# Designing a minibinder for a Chryseobacterium 2'-5' RNA ligase

This site asks a helical binder to cover nonpolar side chains on a patch of strands and loops while accommodating backbone polar groups and nearby acids. Burying the former is usually favorable, but burying the latter without partners is costly. The target is a 2'-5' RNA ligase, possibly a single domain of it, from an unclassified Chryseobacterium.

Target sequence: MREFTEKDLYELAEKIEEFKAKNSQAIKQPHITIGYQGDIESTNYANQIANRLTESGNNIESIILFSSGNAEDHYSISSAPDNSILVEIFSEK

Starting binder, 84 residues: MSKKNEKILEELVASFLSILSSSKNLDAALLFTIWLMKRGVSEEDFDEVAEKLKERAEEIAKELGIAENFEERFEERLKQILNQ

Predicted complex (target, then binder):
């Protein structure tokens, strides 16, 4: 099972701030949406991320998504259809 | 319907159930699910998958007691996604 470390948290937080800065017109909701696969491993990883982001003062909404992507990366950041930031978590394999 | 689209439909239905069950918010569940459909289904197959999704999602919404004005709300969210 993947572990979400302190280093990972700092990197994710930096990527979120960079995305907000570059996409300010598209991001109009203050919450962060976490999308993940419904398997046990991905759920565990998503819960770790959600917990750490909540501790940092963020409002988190979690949803199950399918994803066809292959992940060298553990996640990607994009705009959600509700104009929140979407952190999309890929399954480990 | 193709095997690929059948798998996508089952994943869409699972996502819809998950979001509706946790949030009790029909509009949010429809919005994210229809968005996922647009992302994963080719333009030529879109109408067929959308009709199947509507049928399956309405069954779930009725079972959970959160189906007021379902068809109108489905069509509104579909229009919203197609206009993004």
């Amino acid at each position: 099972m993947r572990e979400f470390t302190e280093k990972d948290l700092y990197e994710l937080a930096e990527k979120i701030e960079e995305f907000k800065a570059k996409n300010s017109q598209a991001i109009k909701q203050p919450h962060i949406t976490i999308g993940y696969q419904g398997d046990i491993e991905s759920t565990n990883y998503a819960n770790q991320i959600a917990n750490r982001l909540t501790e940092s003062g963020n409002n988190i909404e979690s949803i199950i998504l399918f994803s066809s992507g292959n992940a060298e990366d553990h996640y990607s950041i994009s705009s959600a259809p509700d104009n929140s930031i979407l952190v999309e978590i890929f399954s480990e394999k | 319907m193709s095997k690929k689209n059948e798998k996508i439909l089952e994943e869409l239905v699972a996502s819809f159930l998950s979001i509706l069950s946790s949030s009790k918010n029909l509009d949010a569940a429809l919005l994210f699910t229809i968005w996922l459909m647009k992302r994963g289904v080719s333009e030529e197959d879109f109408d067929e998958v959308a009709e199947k999704l509507k049928e399956r999602a309405e069954e779930i919404a009725k079972e959970l007691g959160i189906a007021e004005n379902f068809e109108e709300r489905f069509e509104e969210r579909l229009k919203q996604i197609l206009n993004q």

All structures and binding effects here come from computation, not experiment. Every swap is made in the binder, and each design is compared with the baseline, the best design up to that point.

## 1. S18R, F32V, I81L and Q84M

With S18R, F32V, I81L and Q84M, the binder is predicted to bind far more loosely. No reliable pose emerges. In the baseline, F32 on helix 2 spans target T33, I63, A80, P81 and D82, S18 rests against target I64, and Q84 hydrogen-bonds to the backbone of target P81, which binder I81 only grazes. Shrinking F32 is a plausible cause, but the swaps cannot be separated.

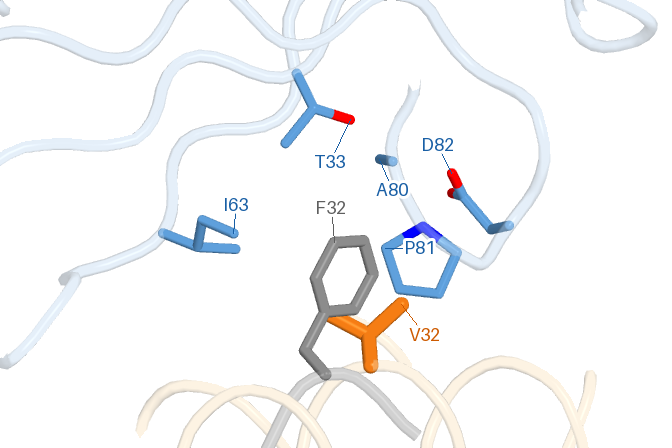
F32V beside target T33, I63, A80, P81 and D82, with the old side chain gray, the new one orange and target residues blue. Each close-up shows one of several predicted models, with close polar atoms joined by dashes; only those that persist from model to model count as bonds in the text.

## 2. Q80E

Carrying Q80E, the binder is essentially unchanged in predicted binding. Neither side chain at this helix 4 position keeps contact with the target, which probably explains why the added charge matters little. The starting design remains the baseline.

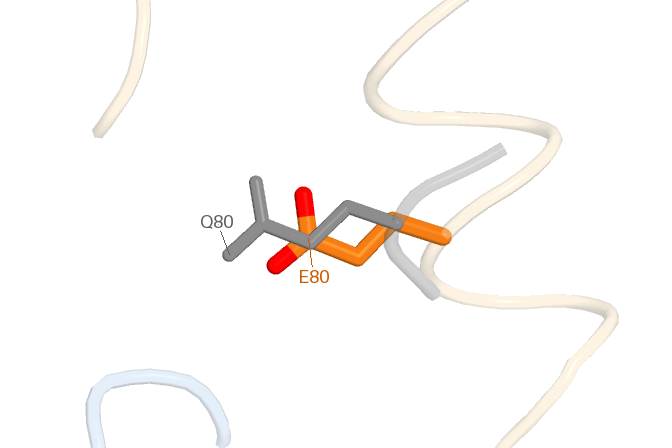
Q80E, with no target residue close enough to be drawn.

## 3. W35L

Once W35L is made, the binder is expected to bind far more loosely. W35 on helix 2 lies against target P81 and L86, whereas the leucine variant has no dependable pose. Leucine is also nonpolar, so the likely loss is the reach and flat face of the ring, which suits stacking on proline.

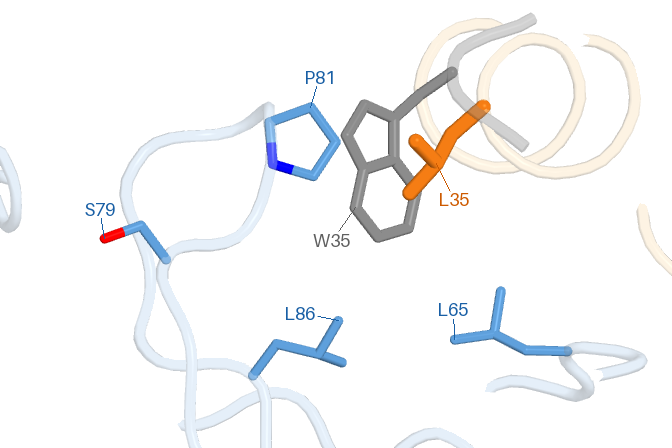
W35L near target L65, S79, P81 and L86.

## 4. S18R and G40L

With S18R and G40L, predicted binding is looser. R18 on helix 1 meets target I64 as serine did, and L40 on helix 2 presses against target F66, which glycine only brushed. These contacts do not explain the decline, and the baseline stays.

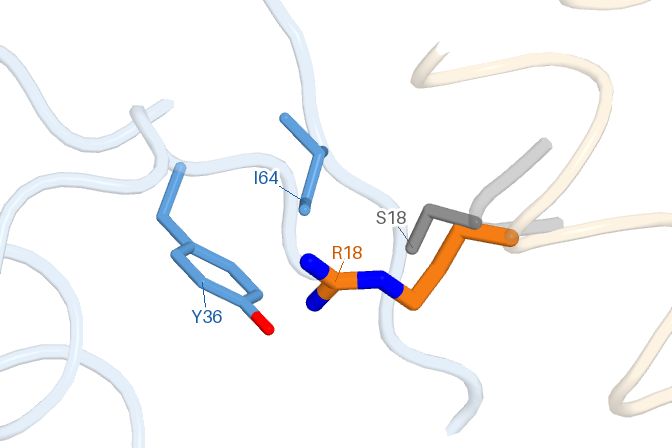
S18R near target Y36 and I64.

## 5. E11G and A28K

Carrying E11G and A28K, the binder improves in predicted binding and becomes the baseline. K28 on helix 2 forms a salt bridge with target E61, where alanine had no lasting contact. On helix 1, G11 gives up most of glutamate's contact with target F66, while binder S15 gains a hydrogen bond to that residue's backbone. Charge pairing, a closer approach of helix 1, or both may be responsible.

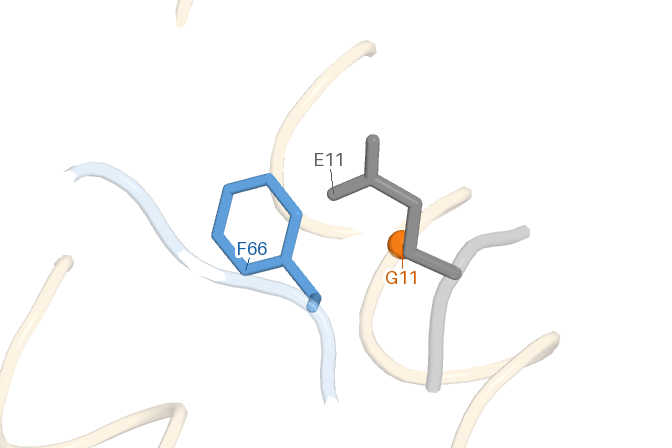
E11G beside target F66.

## 6. S23T and W35Y

Once S23T and W35Y are in place, the binder is expected to bind about as before, so neither is kept. Position 23 stays off the interface. Y35 retains target P81 but loses L86. Binder A14 gains contact with target F66 as I8 loses it, and binder Q84 hydrogen-bonds to the target P81 backbone. Set beside W35L, this suggests that an aromatic ring is what position 35 needs.

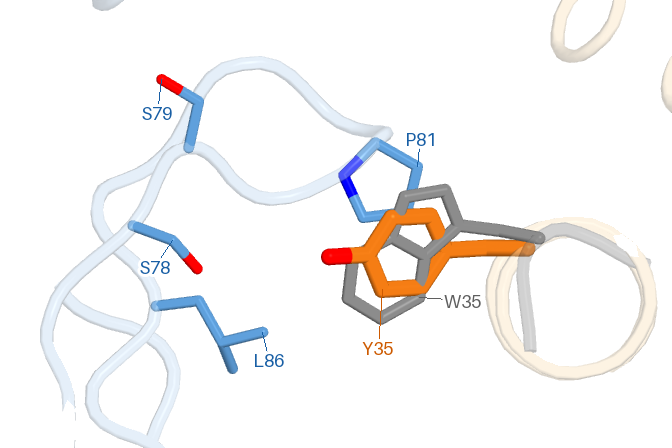
W35Y near target S78, S79, P81 and L86.

## 7. L12F and S15V

With L12F and S15V, the binder is predicted to bind far more loosely. V15 touches target F66 but has no hydroxyl to maintain serine's bond to its backbone. F12 loses leucine's light contact with the same residue, and binder I8 disengages too. The missing hydrogen bond or the extra bulk could be displacing helix 1.

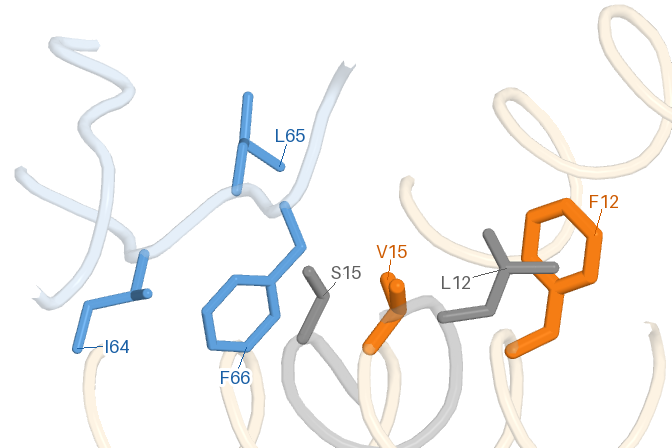
S15V and L12F near target I64, L65 and F66.

## 8. G40N

Carrying G40N, the binder is about unchanged in predicted binding, and the swap is not retained. Where glycine had no persistent contact, asparagine meets target F66 and hydrogen-bonds to target S68, including its backbone. Binder S18 also bonds to the target I64 backbone, and K28 pairs with target D82. The new polar contacts may only repay the cost of shedding water.

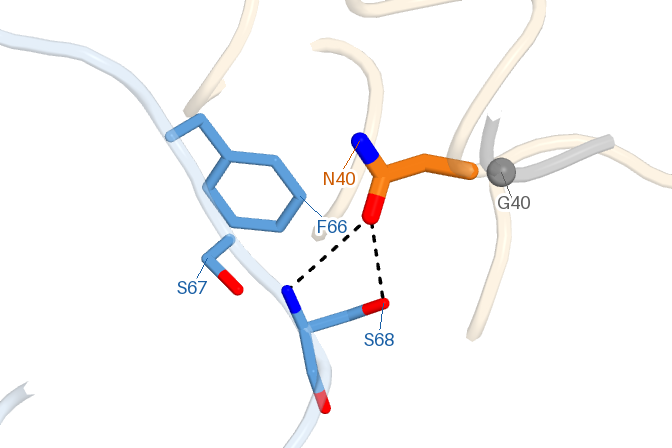
G40N near target F66, S67 and S68.

## 9. G11F, K28N, F32W and I81E

Once G11F, K28N, F32W and I81E are introduced, expected binding is far looser. F11 reaches target L65 and F66, but binder S15 loses its bond to the F66 backbone. N28 gives up the salt bridge to target E61 and only skims D82. W32 keeps most of phenylalanine's partners but loses target L65, and binder E81 leaves target P81. This largely undoes the contacts gained in design 5, though no single swap can be blamed.

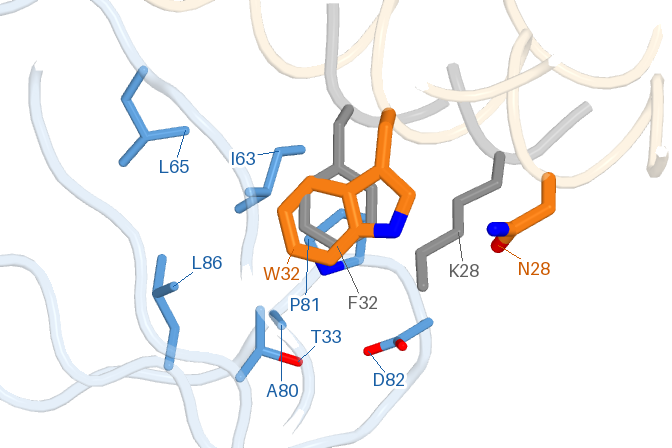
F32W and K28N near target T33, I63, L65, A80, P81, D82 and L86.

## 10. R39K

With R39K, the binder is predicted to bind more loosely. R39 on helix 2 forms a salt bridge with target E88, which lysine scarcely reaches. The charge is the same, so arginine's length and forked guanidinium group probably matter.

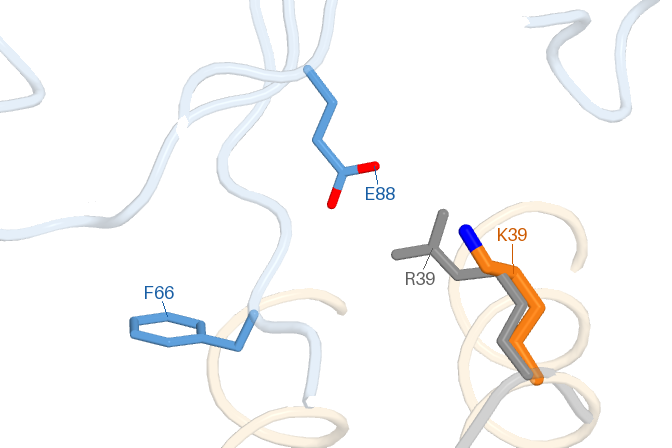
R39K near target F66 and E88.

## 11. L31I

Carrying L31I, the binder is impaired in predicted binding. L31 on helix 2 covers target loop residues P81 and D82, while isoleucine keeps only P81. Branching closer to the backbone appears to fit this loop less well.

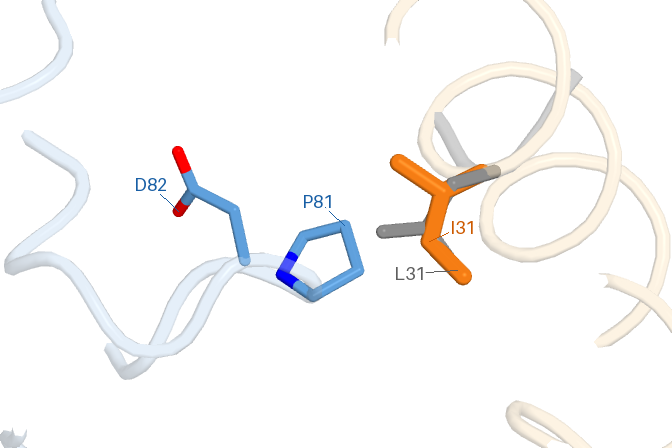
L31I beside target P81 and D82.

## 12. L12V and F32I

Once L12V and F32I are made, the binder is expected to bind more loosely. I32 holds target P81 and D82 but loses the ring's contacts with T33, I63, L65 and A80. V12 engages target F66 more fully and K28 pairs with target D82, while binder I8 and L31 lose F66 and D82 respectively. The uncovered patch around position 32 is the likelier cause, though the swaps are untested separately.

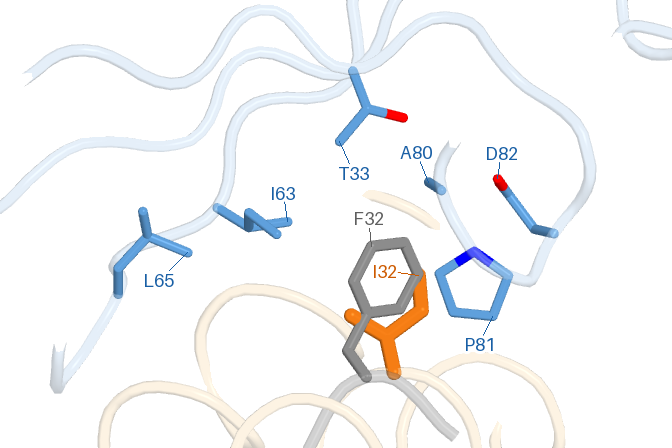
F32I near target T33, I63, L65, A80, P81 and D82.

## 13. L36A

With L36A, the binder is predicted to bind more tightly, and this becomes the baseline. Leucine on helix 2 sat against target L65, whereas alanine only grazes L65 and F66. Binder L12 now settles against target F66. The smaller side chain may relieve crowding and let its neighbors seat better.

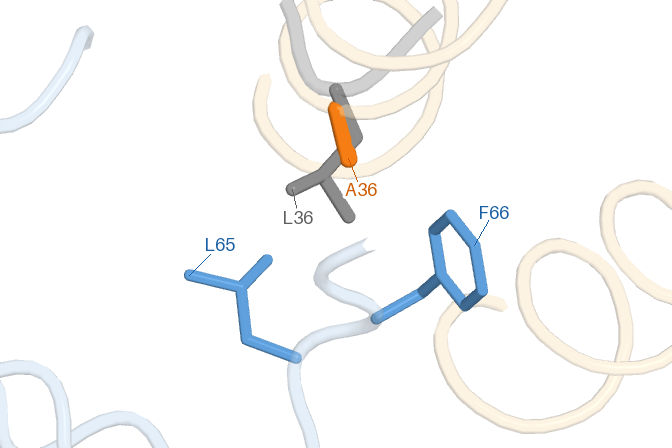
L36A beside target L65 and F66.

## 14. S18N, S22V, G40N and N69G

Carrying S18N, S22V, G40N and N69G, the binder improves in predicted binding, and all four swaps enter the baseline. N18 keeps serine's contact with target I64 and adds a bond to its backbone. V22 now brushes target S62 and I63, while loop position 69 stays off the interface. N40, replacing a glycine that skimmed target S68, hydrogen-bonds to it and meets F66. Binder K28 adds target D82, and W35 adds target L65. G40N alone made little difference on an earlier baseline, so the credit belongs to the set.

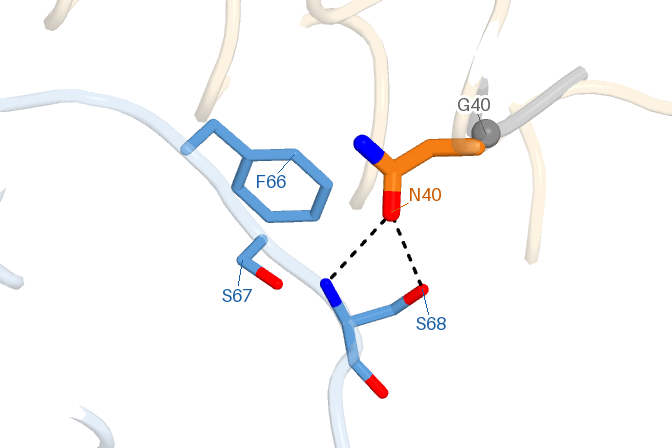
G40N near target F66, S67 and S68.

## 15. G11K, A14D, A36Q and K62E

Once G11K, A14D, A36Q and K62E are in place, expected binding is looser. K11 leans on target F66, and Q36 meets target L65 and F66, bonding to the latter's backbone. Binder positions 14 and 62 stay clear of the target. Although Q84 bonds to the target P81 backbone, binder I8 loses target F66, and S15 and N40 lose their bonds to the target F66 and S68 backbones. Refilling positions 11 and 36 may disturb the fit.

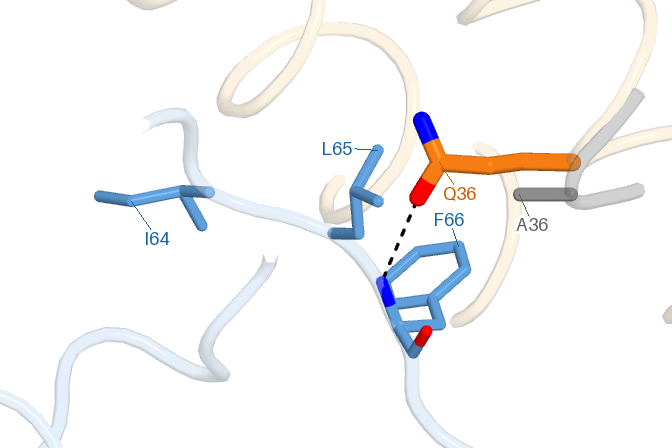
A36Q near target I64, L65 and F66.

## 16. L12I, I19L, L31N and F32R

With L12I, I19L, L31N and F32R, the binder is predicted to bind far more loosely. It has no credible pose. In the baseline, L12 covers target F66, I19 covers target I63, and L31 and F32 cover the region around target P81. Putting an amide and a charge on that largely nonpolar surface seems the likeliest problem, although the other swaps may contribute.

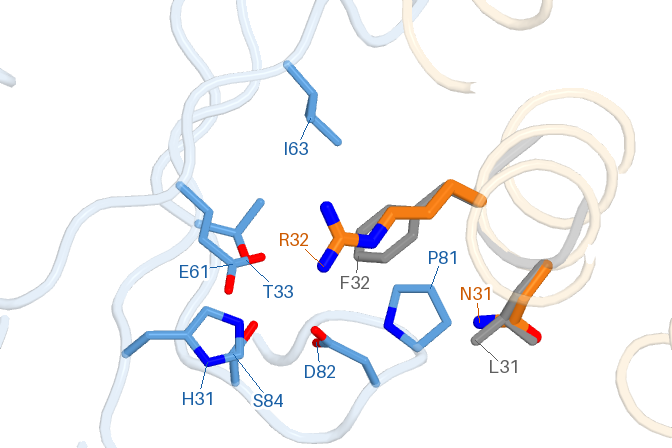
F32R and L31N, laid onto the earlier design's pose, near target H31, T33, E61, I63, P81, D82 and S84.

## What this target wants from a binder

The best is design 14, which carries E11G, S18N, S22V, A28K, L36A, G40N and N69G. It is predicted to bind far more tightly than the starting binder, with a confidently modelled interface.

Final binder: MSKKNEKILEGLVASFLNILSVSKNLDKALLFTIWAMKRNVSEEDFDEVAEKLKERAEEIAKELGIAEGFEERFEERLKQILNQ

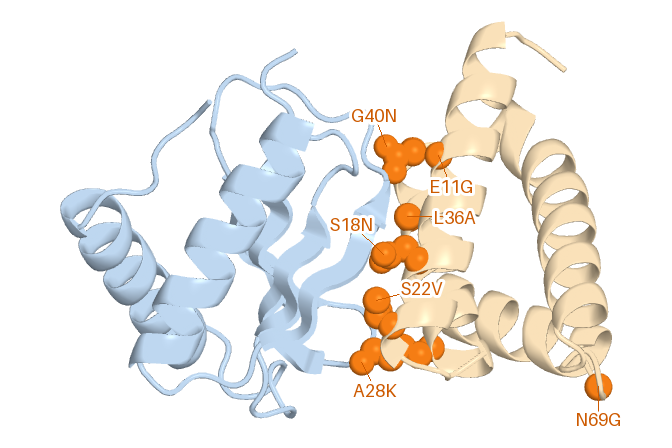
The final complex, with the target pale blue, the binder pale orange and side chains that differ from the start as orange spheres.

The predictions favor a nonpolar center on binder helix 2: L31 on the target P81–D82 loop, F32 reaching from that loop to target T33, I63 and L65, and an aromatic at 35 against target P81. Tryptophan is retained there, though tyrosine appears tolerated. On helix 1, I8 and L12 cover target F66, and I19 covers target I63.

Around this center, the favored design pairs polar groups specifically. Binder S15 and N18 bond to the target backbone around I64 and F66, and N40 bonds to target S68. K28 pairs with target E61 and D82, and R39 with target E88. Support for residues 15, 18, 28 and 40 comes from combined swaps and is less certain.

The predictions also favor alanine at binder position 36 and, more tentatively, glycine at 11. They argue against leucine at 35, isoleucine at 31 and lysine at 39, and every design that replaces F32 fares worse, always alongside other swaps. Above all, they discourage adding bulk near target L65 and F66 at the expense of the backbone hydrogen bonds.